The target is the chemotaxis protein CheW from Bacillaceae.

Target sequence: MPAEDKVTQEQQYVLFELAGQEYGVNVHQVLSIERIPEITRVPRTPKFVMGVMNLRGEVLPVIDLRKRFALESFEGKEAQREQQRIIVVKLEEITVGMVVDMVRDVLSISAEQIEPPPSLVGGIQADYLDGMAKVGERVMVLLNLEKTLNQKELTELEDFRGSIG

Starting minibinder sequence: SEEKIEKLLEKLEKKGELTPAVHMMLLVYGFGPDEEDYIEKMEKYPLSKEVKKFFNKNFGLTPEEVDLLKEYVKRVLKKKANQ

Backbone model:
């Protein structure tokens, strides 16, 4: 409805968990949310690459976000396999599945509720981090999942898919 | 010091903010392939006033406490990298 867009300046976020911390991703980045299927391990890939899965006939690389964010070095809530999900996201030219500990719900968050991130040290752009939001007692880290891999890593995943395909 | 770090962790844990503070400290240093990449960046680049202001606003940490949090995170990463 055009009127709703004009009245509210809110965007919808899919909320998910990693190691007991709540995160959010703009719903427009999410192609689908899947249960974890059989994942075929591919050797000689980075630690955060779990392998590949078949999604409706398409072969996709699968990434472990806990390992991507180095969260397994810290004590935190253990993931329960039945609750884990794959958030499917398109990163430039490649579609990638990203494993999370659970997907919770969809929440509308206004720009005023988001504390934007600081400029990073070393000249690194923070385009993967939209900021932090507080809604009631809940603290959420908002991410741009499309930016969680750098260009070198994207090139490696593309080469990896080419060798499989 | 180790005693000051323990006091900081107790402060953050009492507020339920230790996990988000740790995760945000990792995120402000970006991503890398492993723990050693994070450690190298943390040793090379000091925390800016802007980052410390962000941690103060969102977690109530003084500049010294933000430095202590960085040291805690770096210590944990170093321990894991040696395993």
């Amino acid at each position: 409805m055009p009127a709703e867009d004009k009245v509210t300046q809110e965007q919808q976020y899919v909320l998910f968990e990693l190691a007991g911390q709540e995160y959010g991703v703009n719903v427009h980045q999410v192609l689908s949310i899947e249960r974890i299927p059989e994942i075929t391990r591919v050797p000689r890939t980075p630690k955060f690459v779990m392998g590949v899965m078949n999604l409706r006939g398409e072969v996709l690389p699968v990434i472990d976000l806990r390992k991507r964010f180095a969260l397994e070095s810290f004590e935190g809530k253990e993931a329960q396999r039945e609750q884990q999900r794959i958030i499917v996201v398109k990163l430039e030219e490649i579609t990638v599945g990203m494993v999370v500990d659970m997907v919770r719900d969809v929440l509308s968050i206004s720009a005023e509720q988001i504390e934007p991130p600081p400029s990073l040290v070393g000249g690194i752009q923070a385009d993967y981090l939209d900021g932090m939001a507080k809604v009631g007692e809940r603290v959420m880290v908002l991410l741009n999942l499309e930016k969680t891999l750098n260009q070198k890593e994207l090139t490696e995943l593309e080469d990896f898919r080419g060798s499989i395909g | 010091s180790e005693e000051k770090i323990e006091k900081l962790l107790e402060k953050l844990e009492k507020k339920g903010e230790l996990t988000p503070a740790v995760h945000m400290m990792l995120l402000v240093y970006g991503f890398g392939p492993d723990e050693e990449d994070y450690i190298e960046k943390m040793e090379k680049y000091p925390l800016s006033k802007e980052v410390k202001k962000f941690f103060n606003k969102n977690f109530g940490l003084t500049p010294e406490e933000v430095d202590l949090l960085k040291e805690y995170v770096k210590r944990v990463l170093k321990k894991k990298a040696n395993q």

Every structure described here, and every gain, loss or lack of change in affinity, comes from computation rather than measurement.

## Variant 1: P46L + F54R

The starting design is the first template. Its loop residue Pro46 grazes target Val121, while Phe54, in helix 4, packs against target Glu115, Pro118 and Met132. Predicted affinity decreases sharply, and the template is kept. No reliable binding pose emerges, so new contacts cannot be assigned. Arginine may be a poor substitute for a ring resting on proline and methionine.

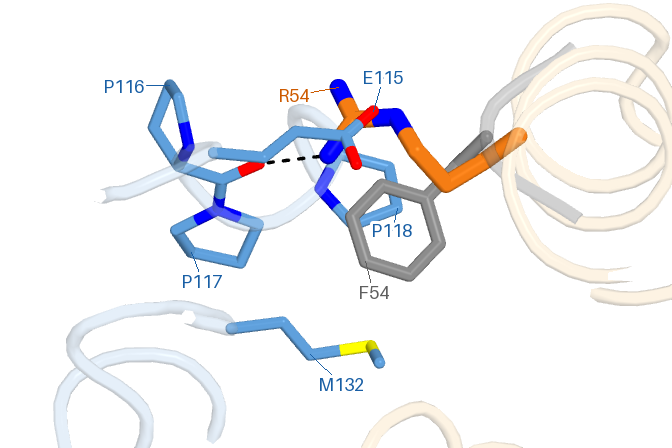
F54R beside target Glu115, Pro118 and Met132, with the old side chain gray, the new one orange and target residues blue. Throughout, dashed lines are the polar contacts of just the one model drawn; the discussion ignores those that don't recur across predictions.

## Variant 2: V22I + K57Q

Binder Val22, in helix 2, packs on target Phe74, and Lys57, in helix 4, forms a salt bridge with target Glu115. The pair is computed to be unfavorable and is dropped. Ile22 keeps the packing, but Gln57 scarcely reaches the glutamate. Loss of the charge pair is the likelier cause.

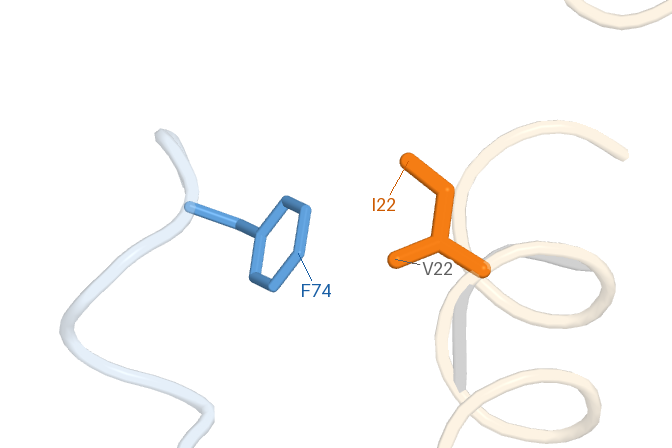
V22I beside target Phe74.

## Variant 3: P20N + E35S

Binder Pro20, in helix 2, lies against target Gln21 and Val139; Glu35, in helix 3, hydrogen-bonds to target Ser73. Predicted affinity decreases, so neither change is kept. Asn20 hydrogen-bonds to Gln21 but leaves Val139, and Ser35 only brushes Ser73. The backbone bond from binder Asn58 to target Lys134 also disappears. The new polar contact may be poor compensation for nonpolar packing.

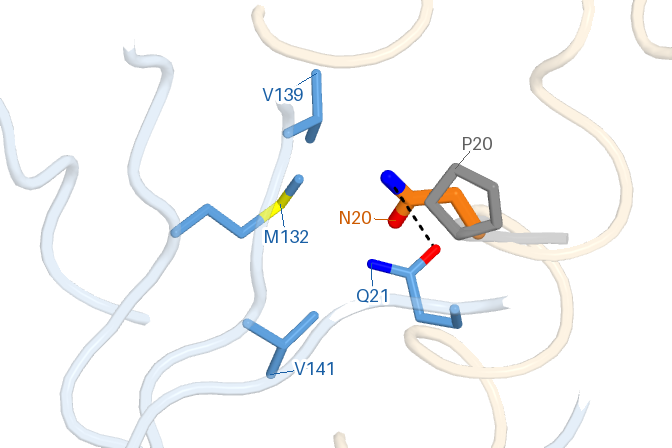
P20N with target Gln21, Met132, Val139 and Val141.

## Variant 4: V28W + L77E

In helix 2, binder Val28 sits at the fringe of target Pro118, Leu120 and Val121. Leu77, in helix 5, packs on target Phe74. This combination is computed to be unfavorable, and the template stands. Trp28 reaches target Pro117, Pro118, Ala126 and Leu129, but binder Leu27 loses Leu129 and Glu77 leaves Phe74. The bulky indole may displace its neighbors, or the carboxylate may fit poorly beside a nonpolar ring.

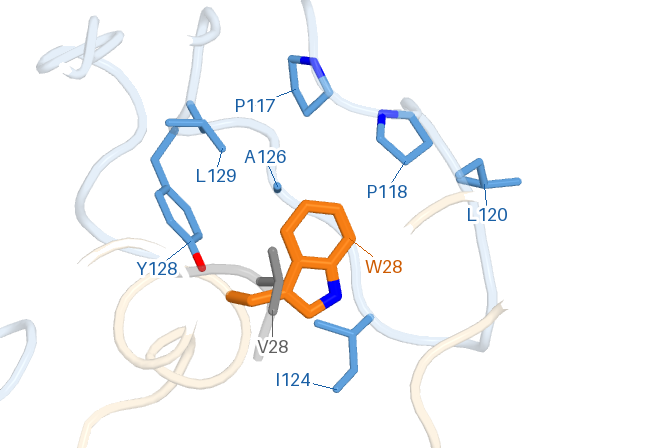
V28W among target Pro117, Pro118, Ala126 and Leu129.

## Variant 5: F54Y + F59Y

Both binder phenylalanines rest on target Met132, and Phe54 also covers target Glu115 and Pro118. Adding a hydroxyl to each leaves predicted affinity essentially unchanged, and neither is adopted. Tyr54 packs on target Glu115, Pro117 and Pro118, while both rings largely withdraw from Met132. An aromatic face against the prolines may be enough to preserve this part of the interface.

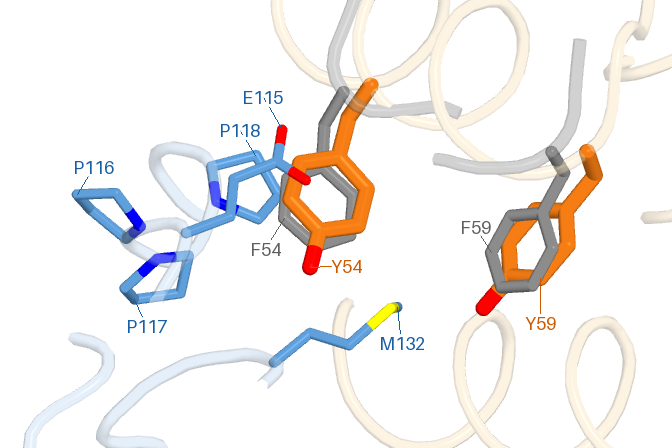
F54Y + F59Y near target Glu115, Pro117, Pro118 and Met132.

## Variant 6: M24N + G32A

Binder Met24 extends from helix 2 onto target Leu129, Met132 and Val141. In the following loop, the backbone of Gly32 hydrogen-bonds to target Arg68. The result is a decrease in predicted affinity, and the variant is set aside. Asn24 makes only marginal contact, and Ala32 has no stable partner. A short amide is probably ill suited to this hydrophobic patch, though the lost backbone bond could matter too.

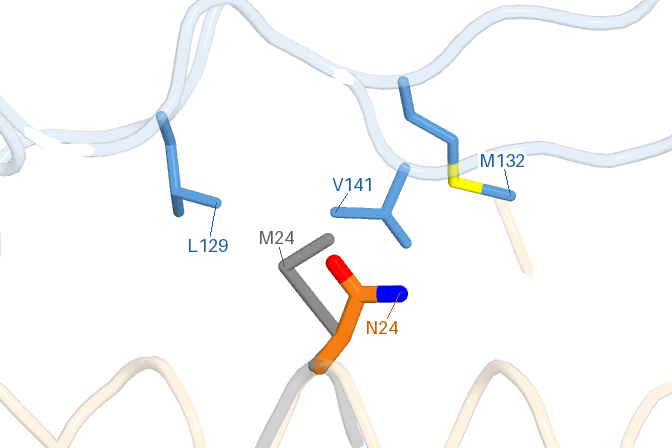
M24N facing target Leu129, Met132 and Val141.

## Variant 7: T19V + K57G

Binder Thr19, in helix 2, packs on target Gln21, and Lys57 pairs with target Glu115. Predicted affinity decreases, leaving the template in place. Val19 only skims the surface, Gly57 makes no lasting contact, and binder Pro20 also loses Gln21. As in variant 2, the decrease accompanies removal of the salt bridge, although glycine could also destabilize helix 4.

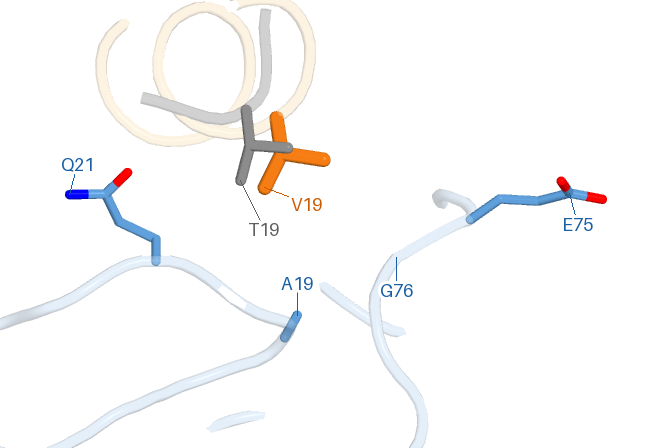
T19V near target Ala19, Gln21, Glu75 and Gly76.

## Variant 8: P20I + L77K

Binder Pro20 contacts target Gln21 and Val139, and Leu77 contacts target Phe74. Together the changes are computed to be neutral and are not retained. Ile20 extends its packing to target Met132 and Val141, while Lys77 trades Phe74 for a hydrogen bond to the backbone of target Ala70. Binder Glu35 loses its bond to target Ser73 and approaches the like charge of target Glu72. Gains and losses may cancel.

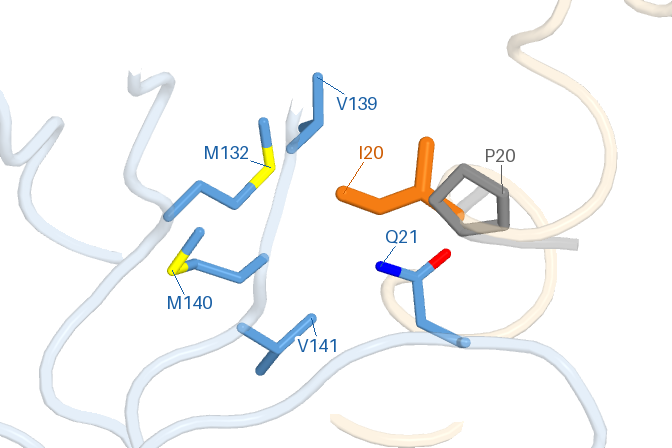
P20I with target Gln21, Met132, Val139 and Val141.

## Variant 9: P20V + V28I

Both sites lie in binder helix 2, where Pro20 packs on target Gln21 and Val139, and Val28 just reaches target Pro118, Leu120 and Val121. Predicted affinity increases greatly, and this variant becomes the template. Val20 keeps only Gln21, whereas Ile28 packs on Pro118 and Leu120. Binder His23 gains target Ala19, and binder Leu27 gains target Phe69 and Leu143. One extra carbon at position 28 plausibly fills a gap without crowding, but the two changes cannot be credited separately.

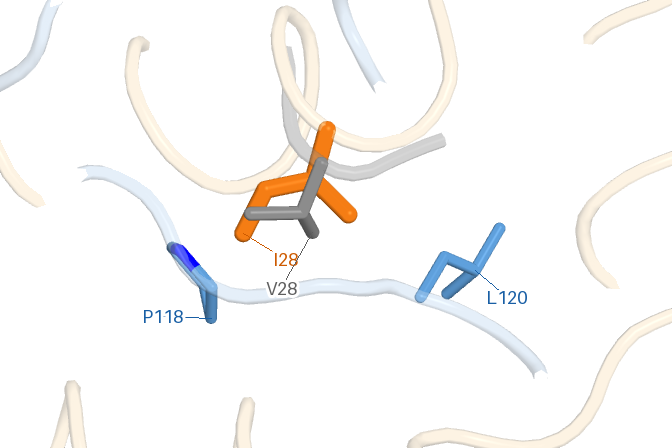
V28I beside target Pro118 and Leu120.

## Variant 10: Y38F + P46E

In the new template, Tyr38 of helix 3 packs on target Phe69 and Ala70 and hydrogen-bonds to the Phe69 backbone. Binder Pro46 grazes target Val121. Predicted affinity holds level, and the template remains. Phe38 keeps the packing without the hydrogen bond, and Glu46 stays peripheral. The hydroxyl appears dispensable, and the tolerance of position 46 adds to the suspicion on F54R in variant 1.

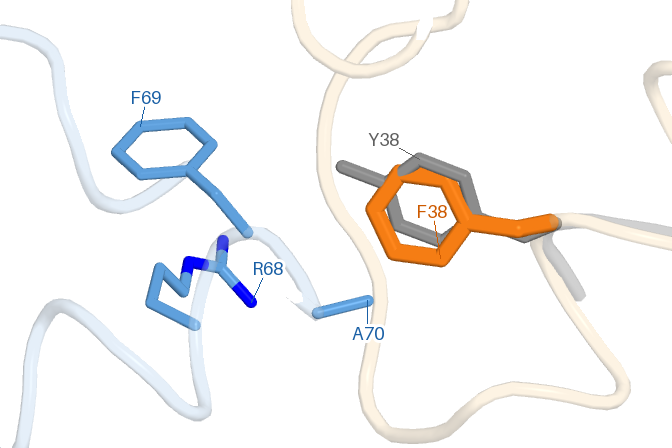
Y38F against target Arg68, Phe69 and Ala70.

## Variant 11: H23V + E36W

Binder His23, in helix 2, packs among target Ala19, Gln21, Tyr23 and Leu71 and hydrogen-bonds to Tyr23. Binder Glu36, in helix 3, forms a salt bridge with target Lys47. The variant is computed to be strongly unfavorable and is discarded. Val23 retains only packing on the tyrosine, Trp36 finds no steady partner, and binder Leu27 and Ile28 lose some packing. Valine probably lacks both the reach and the polarity for this pocket, and the broken salt bridge may add to the cost.

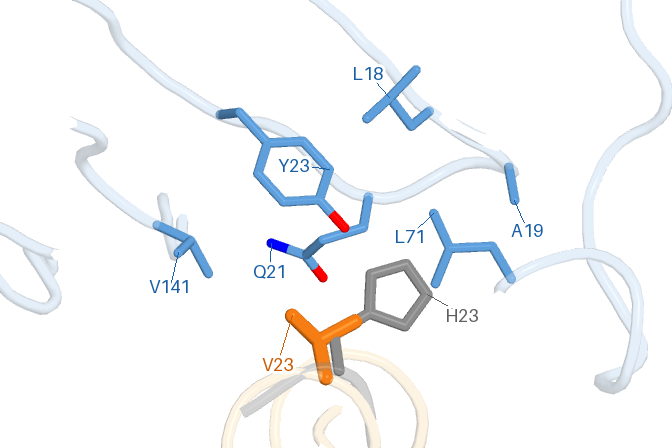
H23V among target Ala19, Gln21, Tyr23 and Leu71.

## Variant 12: E50A + F54L

In helix 4, binder Glu50 packs on target Pro118 and Ser119 and hydrogen-bonds to the serine's side chain and backbone. Binder Phe54 covers target Glu115, Pro118 and Met132. A large decrease in predicted affinity follows, so the template is kept. Ala50 loses the hydrogen bonds, and Leu54 loses Met132. Since Tyr54 also left that methionine without a net cost, the missing bonds or the missing ring are more plausible causes.

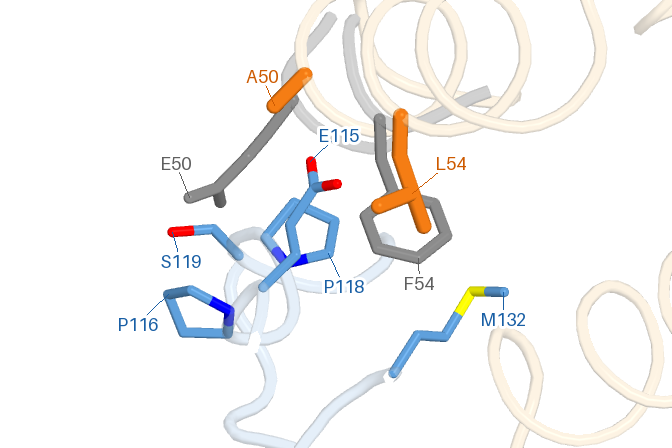
E50A + F54L near target Glu115, Pro118, Ser119 and Met132.

## Variant 13: G30N + E35K

The backbone of binder Gly30, in the loop after helix 2, hydrogen-bonds to target Arg68 and Tyr128. Binder Glu35 now has only glancing contacts, including target Lys47 and Arg68. The computed effect is negligible, and neither change is carried forward. Asn30 bonds to the same partners and packs on target Phe69 and Tyr128, while Lys35 lies against Arg68. Preserved loop bonds may explain the tolerance; the added packing brings no evident net benefit.

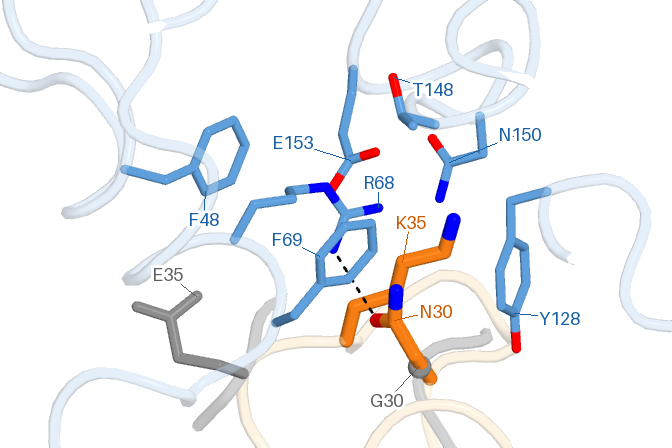
G30N + E35K with target Arg68, Phe69 and Tyr128.

## Variant 14: Y29H + V76T

Binder Tyr29, at the end of helix 2, packs on target Leu120, and Val76, in helix 5, packs on target Phe74. Predicted affinity is about the same, and the template stays. His29 and Thr76 keep those partners. Histidine still offers a flat ring and threonine mimics the shape of valine, so shape may count for more than polarity here.

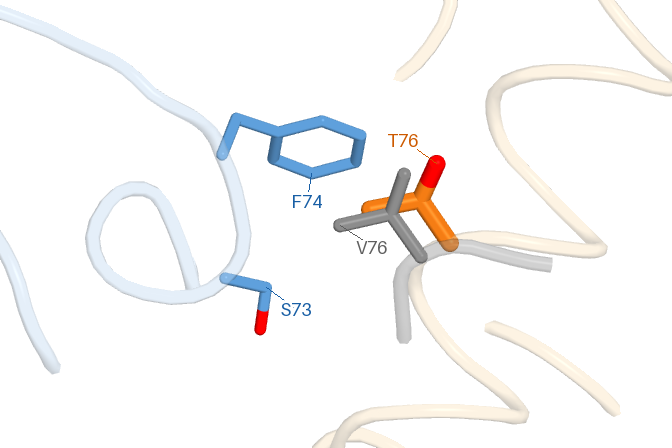
V76T beside target Ser73 and Phe74.

## Variant 15: P33L + E50S

Binder loop residue Pro33 lies loosely near target Asn150, Lys152 and Glu153, and Glu50 hydrogen-bonds to target Ser119. This pair is computed to be neutral and is not adopted. Leu33 remains marginal, while Ser50 keeps the bond to the Ser119 backbone. Set beside E50A, this suggests that position 50 needs a hydrogen-bonding group more than a negative charge.

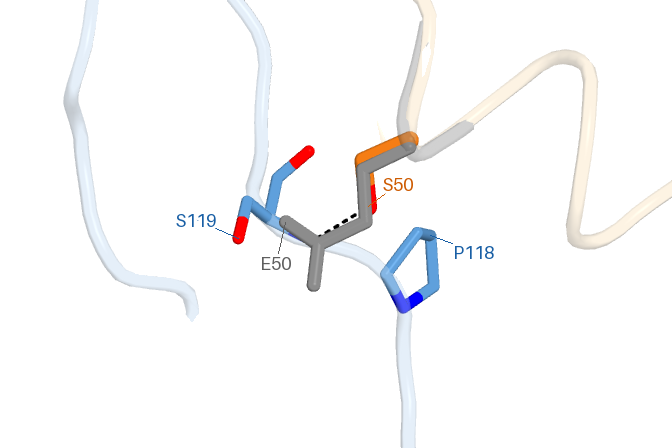
E50S beside target Pro118 and Ser119.

## Variant 16: V22I + F31P

Binder Val22 packs on target Phe74. Binder Phe31, in the loop after helix 2, touches target Ile124 and makes a backbone hydrogen bond to target Tyr128. Predicted affinity increases, and both changes enter the template. Ile22 stays on Phe74, while Pro31 gives up the hydrogen bond and packs on target Arg68, Phe69 and Tyr128. Proline may stiffen the loop in a shape that fits this surface. V22I also appeared in unfavorable variant 2, which hints that F31P drives the gain, although neither is tested alone.

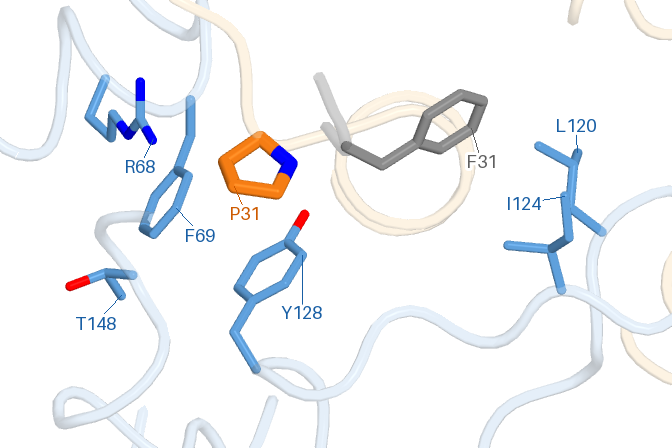
F31P with target Arg68, Phe69, Ile124 and Tyr128.

## Variant 17: V20P + L27A

Binder Val20 touches target Gln21. Binder Leu27, in helix 2, packs on target Tyr23, Phe69, Tyr128 and Leu129, and its backbone hydrogen-bonds to Tyr128. Predicted affinity shows no real change, and the template is retained. The restored Pro20 packs on target Val139, and binder Asn58 regains its backbone bond to target Lys134. Ala27 keeps Leu129 and its own backbone bond. The contacts do not readily explain why losing so much packing costs so little.

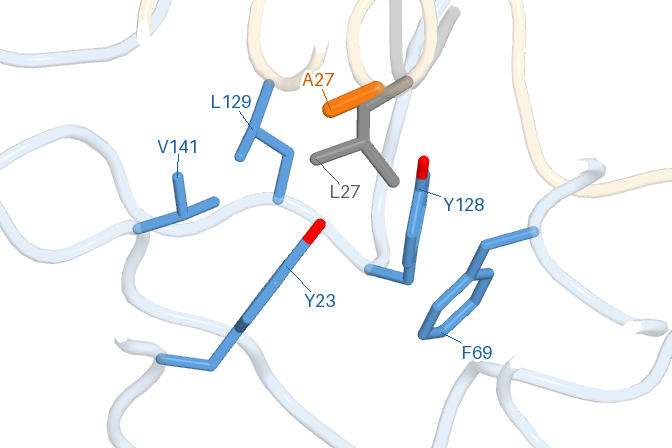
L27A among target Tyr23, Phe69, Tyr128 and Leu129.

## Variant 18: H23N + E50I

Binder His23 occupies the pocket of target Ala19, Gln21, Tyr23 and Leu71, and Glu50 hydrogen-bonds to target Ser119. These changes are computed to be highly unfavorable, and the template stands. Asn23 still bonds to the tyrosine but packs only on Gln21; Ile50 rests on target Pro118 without bonding to Ser119. Either loss could be responsible, since variants 11 and 12 also decline steeply when these positions lose packing or hydrogen bonds.

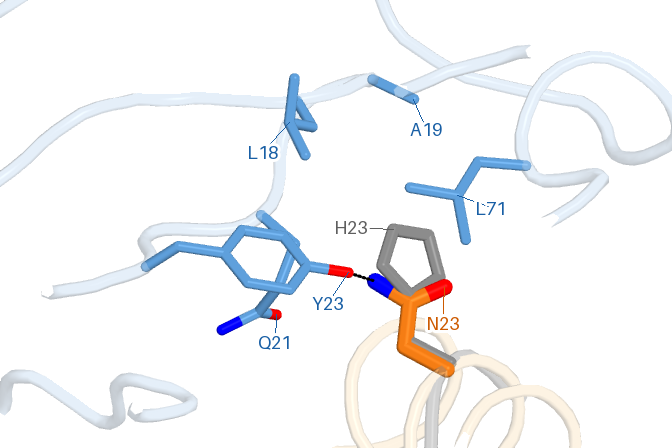
H23N among target Ala19, Gln21, Tyr23 and Leu71.

## The resulting design

The best design is variant 16, which carries P20V + V22I + V28I + F31P. Its predicted affinity is far higher than that of the starting design, and its interface is modelled with confidence.

Final sequence: SEEKIEKLLEKLEKKGELTVAIHMMLLIYGPGPDEEDYIEKMEKYPLSKEVKKFFNKNFGLTPEEVDLLKEYVKRVLKKKANQ

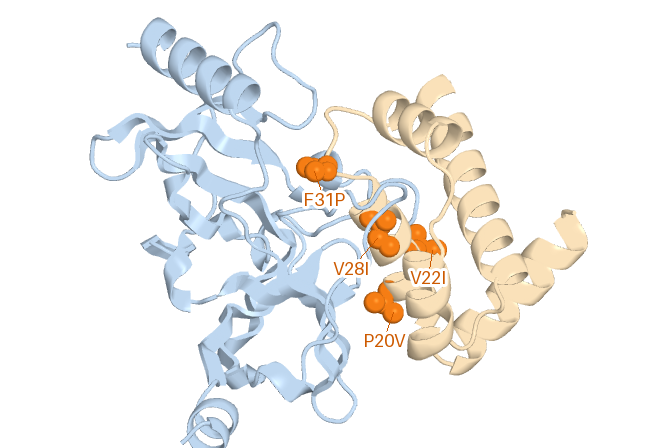
The whole final complex, with the target pale blue, the binder pale orange and side chains that differ from the start as orange spheres.

## What the target wants

Because the changes come in pairs, preferences at single positions are inferences. Along binder helix 2, the predictions favor histidine at 23, combining ring packing with a hydrogen bond to target Tyr23, and a long nonpolar side chain at 24 against target Leu129, Met132 and Val141. They favor a moderately sized aliphatic residue at 28, such as isoleucine against target Pro118 and Leu120, and a nonpolar one at 20. In the next loop, the favored arrangement is proline at 31 against target Arg68, Phe69 and Tyr128, with glycine at 32.

On binder helix 4, the predictions favor a hydrogen-bonding residue at 50 for target Ser119, an aromatic ring at 54 over target Pro118, and lysine at 57 opposite target Glu115. Binder positions 22, 26, 72, 73, 76 and 77 surround target Phe74 with mostly nonpolar packing, though threonine at 76 and lysine at 77 are tolerated.

The predictions argue against smaller residues at binder position 23, asparagine at 20 or 24, nonpolar residues at 50, and loss of the ring at 54 or the positive charge at 57. Tryptophan at 28 or 36 and glutamate at 77 are also suspect.